Client: This site on an iron chaperone from Aeromicrobium mixes aromatic rings and methionines with charged side chains, spread over strands and loops. How does a binder cover the greasy parts while satisfying the polar ones? My starting point is a 94-residue minibinder.

Target: MTERFETVDEYIASFPSEVQVILEEVRSTIKAAIPGSGETIRYQMPCATLGDRYLIHYAGWKKHVGLYPVPVAGADLEPEIAPLRSDTDTVKLMYDRPVPRELLARIVQFIAAKR

Starting binder: QLTFEEAFEAAHRLLEARKQGRRVRSEIIFEALYNFLERVIEALRRGKAEEVKEIIVEVFQLMSPDEAEWGYNIIKKNAPDHEELLDLLKKRFQ

In silico complex, binder last:
Amino acid sequence: MTERFETVDEYIASFPSEVQVILEEVRSTIKAAIPGSGETIRYQMPCATLGDRYLIHYAGWKKHVGLYPVPVAGADLEPEIAPLRSDTDTVKLMYDRPVPRELLARIVQFIAAKR
Amino acid sequence: QLTFEEAFEAAHRLLEARKQGRRVRSEIIFEALYNFLERVIEALRRGKAEEVKEIIVEVFQLMSPDEAEWGYNIIKKNAPDHEELLDLLKKRFQ
Repeated sequence: MTERFETVDEYIASFPSEVQVILEEVRSTIKAAIPGSGETIRYQMPCATLGDRYLIHYAGWKKHVGLYPVPVAGADLEPEIAPLRSDTDTVKLMYDRPVPRELLARIVQFIAAKR
Repeated sequence: QLTFEEAFEAAHRLLEARKQGRRVRSEIIFEALYNFLERVIEALRRGKAEEVKEIIVEVFQLMSPDEAEWGYNIIKKNAPDHEELLDLLKKRFQ
């Protein structure tokens, strides 16, 4: 493909301004939760990285941000994730609700802590 | 690199399995769909739209609305002059 997003900035800029705010909030929450993390574009969507690892993708949709993948978590965290789960390992953050910054941070920290 | 037929078969198999109730990891679905969309773009740029149109529509019918919107946006960005096809694909997620 010759027409593709090369940066997360480009990706976010392609959305309506109200969705851009939400995507930037998701982006900043992930960066703050995982010191030393990077980011790239994978599958034409933002992907947080740690070294050579791909940690989590996120994408803006019509009514939500999708997070991919969110593995089954431990007993303390999974009950909070479960209401937001969809499909095998997707989490949906609906636009009509505040970004759950604390939960999102815990999710990505859990993913980063896995091998 | 997968051929068009290989990319179609790989994506179609995974989507059918999911439709039948198998749990398939999101990363595997996105990888297969992305490979398929790349082959679609190549075919459209070679003027093969009529040859592959029904296959593209069949795969989109198996996608979730979110996946279809994602795939539509990728095709529109890379092959925007295929308006008839793009209109057909929109129906999956509107």

Consultant: We can take the binder's substitutions in turn, comparing each variant with the incumbent, the best design so far. All structures and outcomes here are computed, and none is verified by measurement.

Client: What is the expected outcome of Ser26Ala + Asp66Tyr?

Consultant: Probably greatly diminished binding. In the starting binder, Ser26 hydrogen-bonds to the target's Asp89 and rests against its Tyr68, while Asp66 hydrogen-bonds to its His64 and touches its Trp61. The variant has no reliable placement, so its contacts are unknown and neither substitution takes the blame alone.

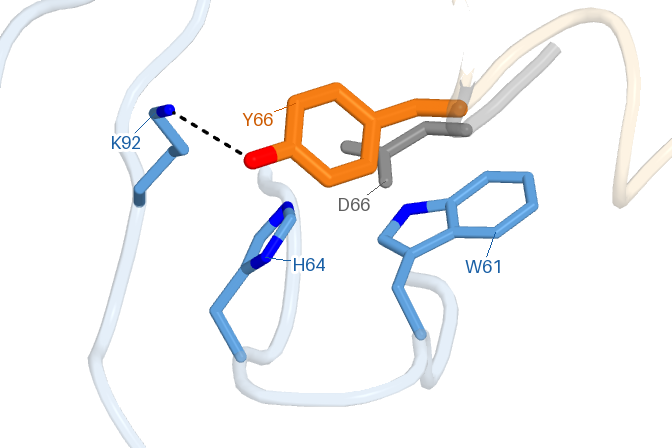
Asp66Tyr near the target's Trp61, His64 and Lys92, with the old side chain gray, the new one orange and target residues blue. Each close-up shows one of several predicted models, with close polar atoms joined by dashes; some don't hold up in repeat predictions, and the text doesn't count them.

Client: How does binding shift, if at all, with Asp66Ser alone?

Consultant: The prediction shifts downward. Serine still touches the target's Trp61 but loses the hydrogen bond to His64, probably because it is too short.

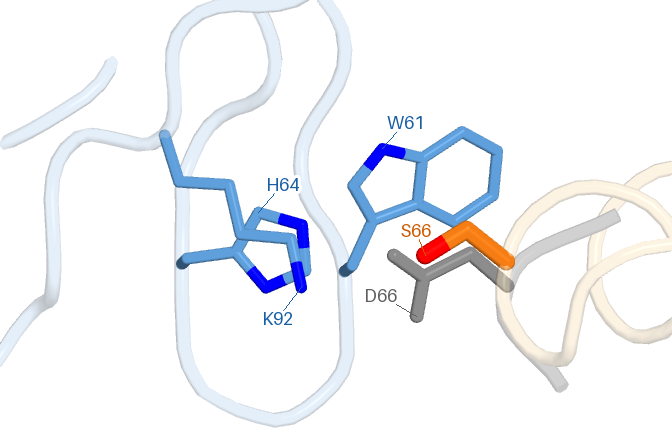
Asp66Ser beside the target's Trp61, His64 and Lys92.

Client: Is the Arg25Ser variant a stronger binder?

Consultant: Yes, it is predicted to be much stronger, and becomes the incumbent. Arginine only grazes the target's Thr88 and Asp89, whereas serine hydrogen-bonds to Asp89. A short hydroxyl donor in this binder loop seems to meet the carboxylate better than a long, flexible cation.

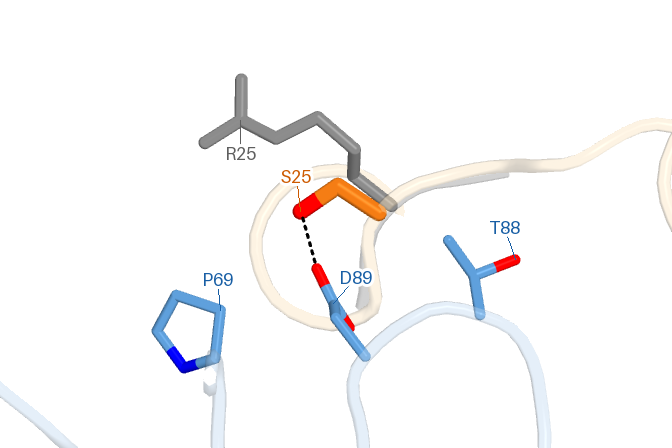
Arg25Ser near the target's Pro69, Thr88 and Asp89.

Client: True or false: Ser25Tyr + Glu27Phe would boost affinity.

Consultant: False; predicted affinity falls sharply. Tyr25 leans on the target's Thr88 and Asp89 without serine's hydrogen bond. Phe27 keeps contact with the target's Pro69 but gives up His57 and the salt bridge to Arg42. The binder's Arg23 and Val24 also lose hydrogen bonds to Thr88. Together, the rings seem a poor trade for polar pairings.

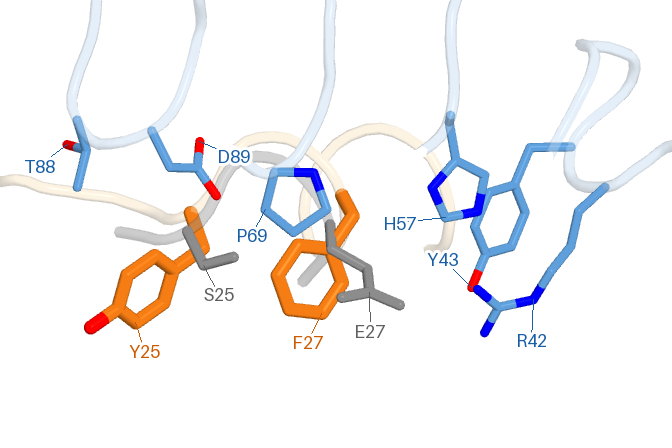
Ser25Tyr + Glu27Phe with the target's Arg42, His57, Pro69, Thr88 and Asp89.

Client: What should I expect from Lys77Tyr?

Consultant: Probably improved binding, so it is carried forward. Lysine skims the target's Glu3 and Phe5, while tyrosine settles against Thr2 and Arg4, plausibly giving that terminal stretch a broader surface. The binder's Tyr34 gains a hydrogen bond to the target's Glu3, although its Arg23, Val24 and Asn78 lose bonds to the target.

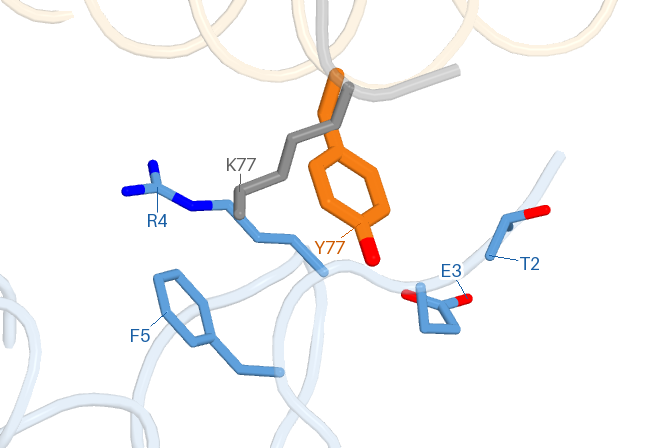
Lys77Tyr alongside the target's Thr2, Glu3, Arg4 and Phe5.

Client: Which way does Phe8Tyr + Tyr77Arg move binding?

Consultant: Downward, by prediction. Binder position 8 makes no lasting target contact with either ring. Arg77 lies against the target's Glu3 and Phe5 instead of Thr2 and Arg4, and the binder's Tyr34 loses its bond to Glu3. I suspect the missing ring at 77, though an indirect effect from position 8 is possible.

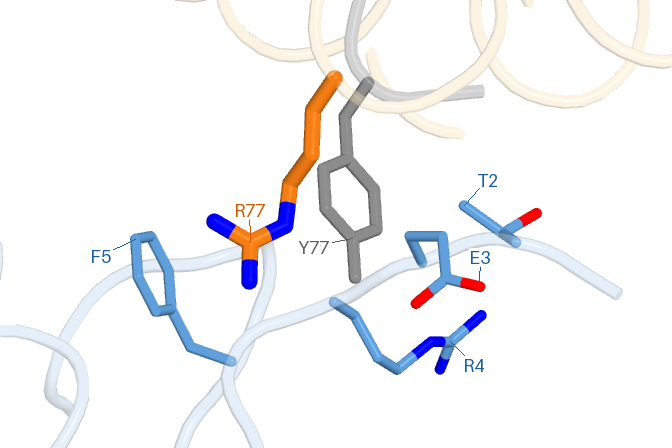
Tyr77Arg alongside the target's Thr2, Glu3, Arg4 and Phe5.

Client: Does Ser25Lys + Asn78Met make a stronger binder?

Consultant: No, a far weaker one is predicted. Lys25 hardly reaches the target's Asp89, despite the opposite charge. Met78 still touches the target's Met1 and Thr2 but cannot replace asparagine's hydrogen bond to the Thr2 backbone. Both positions give up a hydrogen bond, so either could be responsible.

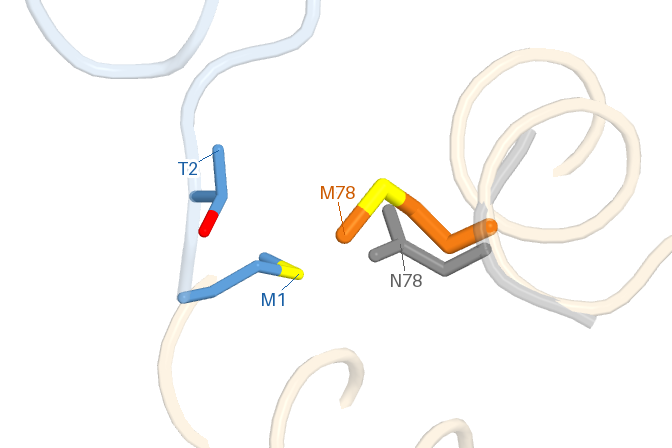
Asn78Met next to the target's Met1 and Thr2.

Client: True or false: Ala10Arg would raise affinity.

Consultant: False; modelled affinity stays about level, and the incumbent stands. Neither side chain at this first-helix position steadily touches the target, so the added charge has no evident partner there.

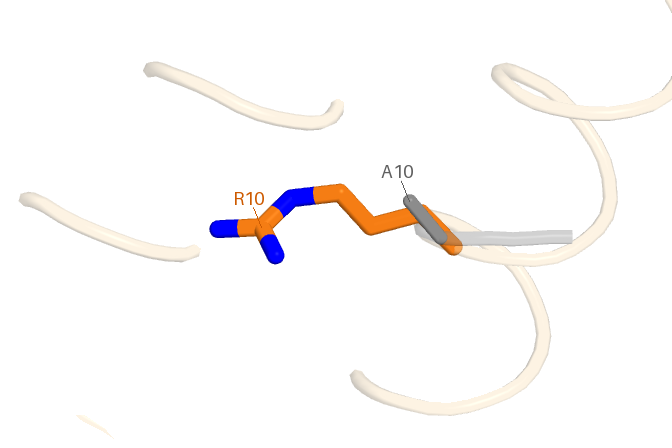
Ala10Arg, with no target residue close enough to draw.

Client: What is the likely result of Glu31Ala + Asn78Gln?

Consultant: Probably diminished binding. Ala31 still touches the target's Tyr43, but the binder's Phe30 loses contact with that ring. Gln78 hydrogen-bonds to the target's Arg4, leaving asparagine's contacts with Met1 and the Thr2 backbone. Thinner coverage of Tyr43 or the relocated amide could explain the loss.

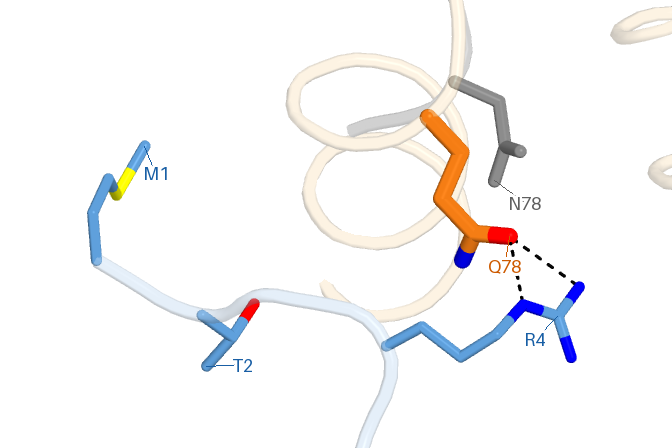
Asn78Gln near the target's Met1, Thr2 and Arg4.

Client: Does binding shift with Arg23Phe + Asp66Trp?

Consultant: It is expected to shift downward. Phe23 touches the target's Asp89 as well as Thr88, but the binder's Ser25 loses its bond to Asp89. Trp66 contacts the target's Trp61 and Tyr68 and forfeits the His64 hydrogen bond. The added aromatic surface apparently fails to repay those bonds.

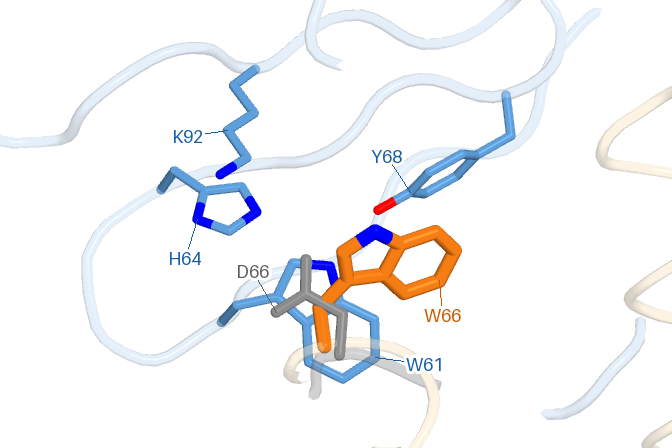
Asp66Trp among the target's Trp61, His64, Tyr68 and Lys92.

Client: Is Val24Ile + Met63Gly stronger?

Consultant: Yes, stronger in the prediction, and both substitutions are kept. Binder residue 24 only brushes the target's Thr88 before and after, and residue 63 has no persistent target contact. The binder's Trp70 gains contact with the target's Tyr43, while its Glu27 loses Pro69. These contacts don't really explain the gain; both positions lie in loops, so conformation may matter.

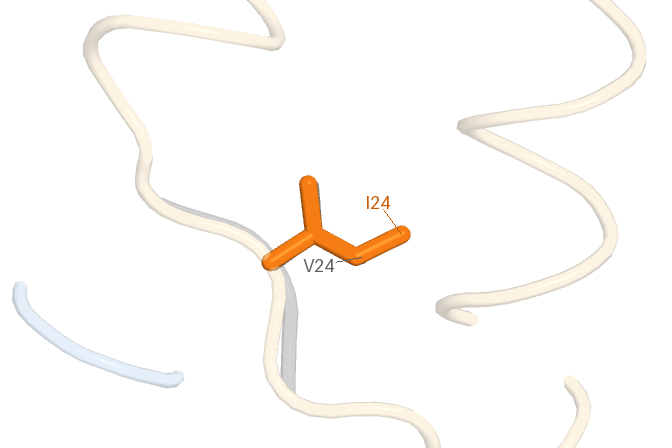
Val24Ile, with no target residue within drawing range.

Client: True or false: Ser25Asp would increase affinity.

Consultant: False; computed affinity goes down. A carboxylate replaces the hydroxyl that bonds to the target's Asp89, putting like charges close together. Repulsion and the lost donor probably both contribute.

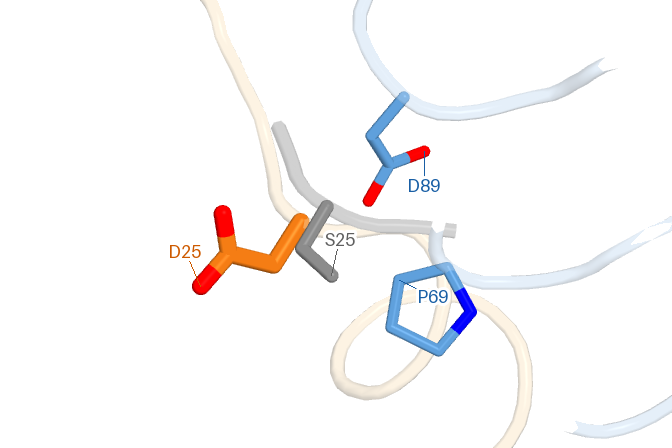
Ser25Asp near the target's Pro69 and Asp89.

Client: What outcome do you expect for Leu37Val + Glu38Asp?

Consultant: Probably about unchanged binding, so neither is adopted. Binder residue 37 stays at the fringe of the target's Met1. Asp38 keeps glutamate's contact with Met1 and adds a hydrogen bond to its backbone, but a bond to a presumably mobile chain end may be worth little.

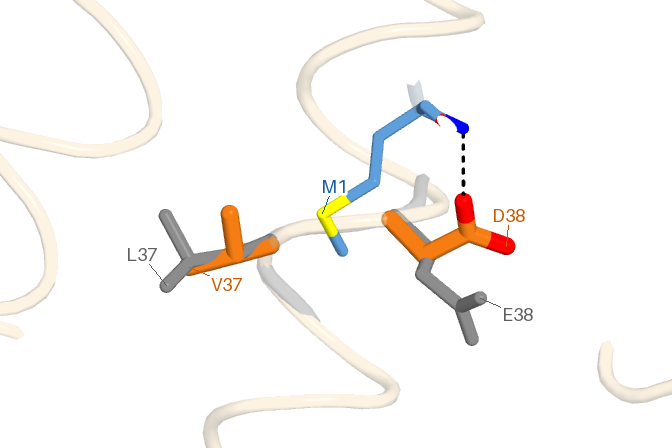
Leu37Val + Glu38Asp beside the target's Met1.

Client: How does Asp66Asn shift binding, if at all?

Consultant: It makes no clear shift in the prediction, and aspartate stays. Asparagine preserves both the contact with the target's Trp61 and the hydrogen bond to His64. Given the result with serine, reach and hydrogen bonding appear to matter more here than charge.

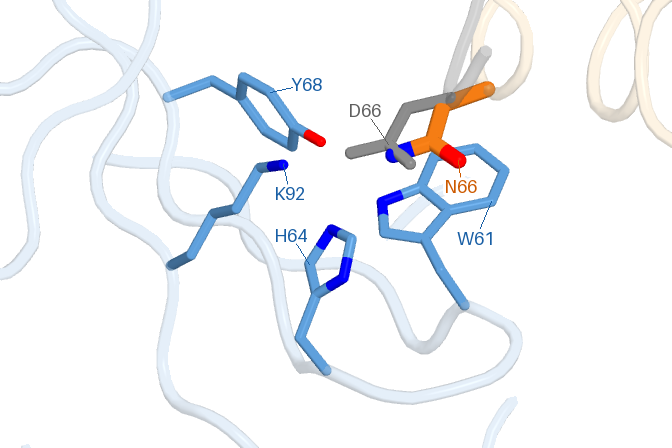
Asp66Asn among the target's Trp61, His64, Tyr68 and Lys92.

Client: Would Phe30Ile + Trp70Tyr bind more strongly?

Consultant: Yes, that is the prediction, and it becomes the incumbent. Ile30 retains phenylalanine's contacts with the target's Tyr43, Met45 and Tyr68. Tyr70 keeps the hydrogen bond to the Tyr43 backbone and touches Met45 and Trp61, but no longer rests on Tyr43. The binder's Arg18 gains a salt bridge to the target's Asp87, and its Ile24 a backbone bond to Thr88. The smaller pair may let the binder seat better, though their contributions can't be separated.

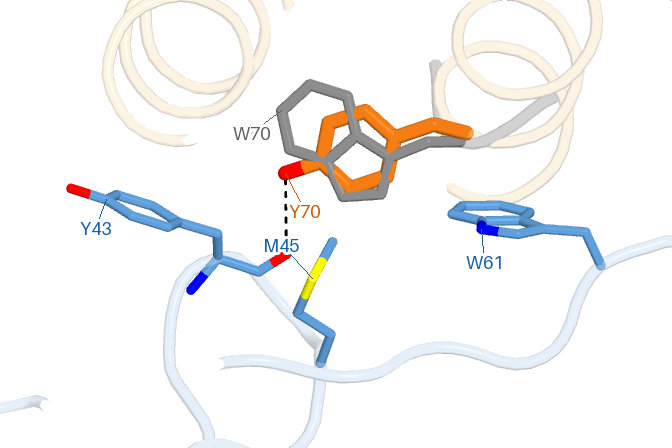
Trp70Tyr against the target's Tyr43, Met45 and Trp61.

Client: True or false: Ile30Arg + Phe93Ile would improve affinity.

Consultant: False; expected affinity drops. Arg30 touches the target's Tyr43 and Met45 but loses Tyr68, and the binder's Glu31 loses a hydrogen bond to Tyr43. Ile93 gives up a faint contact with the target's Lys62. A charge in the greasy patch is the likelier cause, although it isn't isolated.

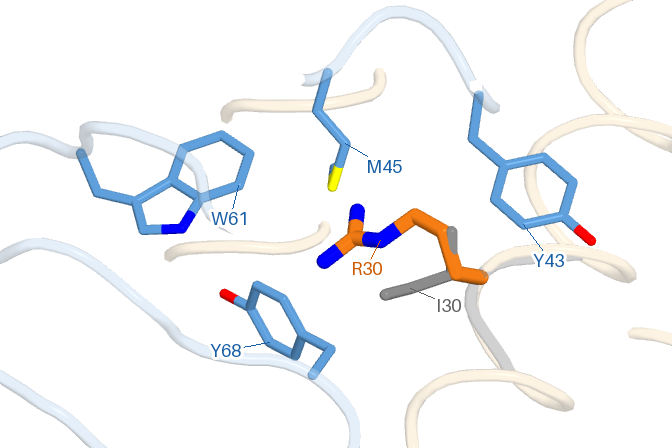
Ile30Arg among the target's Tyr43, Met45, Trp61 and Tyr68.

Client: Which design comes out best overall?

Consultant: The one carrying Val24Ile + Arg25Ser + Phe30Ile + Met63Gly + Trp70Tyr + Lys77Tyr. It is predicted to bind far better than the start, with a confidently modelled interface.

Final binder: QLTFEEAFEAAHRLLEARKQGRRISSEIIIEALYNFLERVIEALRRGKAEEVKEIIVEVFQLGSPDEAEYGYNIIKYNAPDHEELLDLLKKRFQ

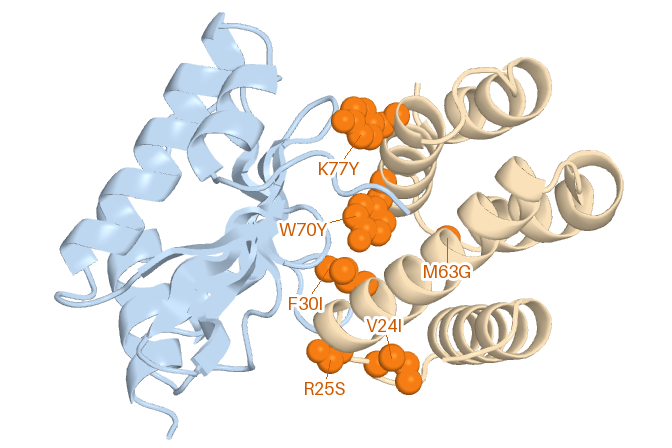
The whole final complex, with the target pale blue, the binder pale orange and side chains that differ from the start as orange spheres.

Client: So what does this target want from a binder?

Consultant: The predictions favor a hydrophobic center with well-fitted polar groups around it. Over the target's Tyr43, Met45, Trp61 and Tyr68, they favor a nonpolar side chain at binder position 30 and an aromatic hydrogen-bond donor at 70, with isoleucine and tyrosine the best pair tried.

The clearest preference is serine at binder position 25, bonding to the target's Asp89 alongside Ser26. Position 66 suits aspartate or asparagine, either of which reaches the target's His64. The best design also pairs its Glu27 and Arg18 with the target's Arg42 and Asp87. Along the target's N-terminus, tyrosine is favored at binder position 77, accompanied by Tyr34 and Asn78.

The predictions argue against a negative charge or long cation at 25 and against shortening 66. Less certainly, since those substitutions come in pairs, they disfavor arginine at 30 or 77, lengthening 78, and trading the polar pairings at 25, 27 or 66 for bulky rings.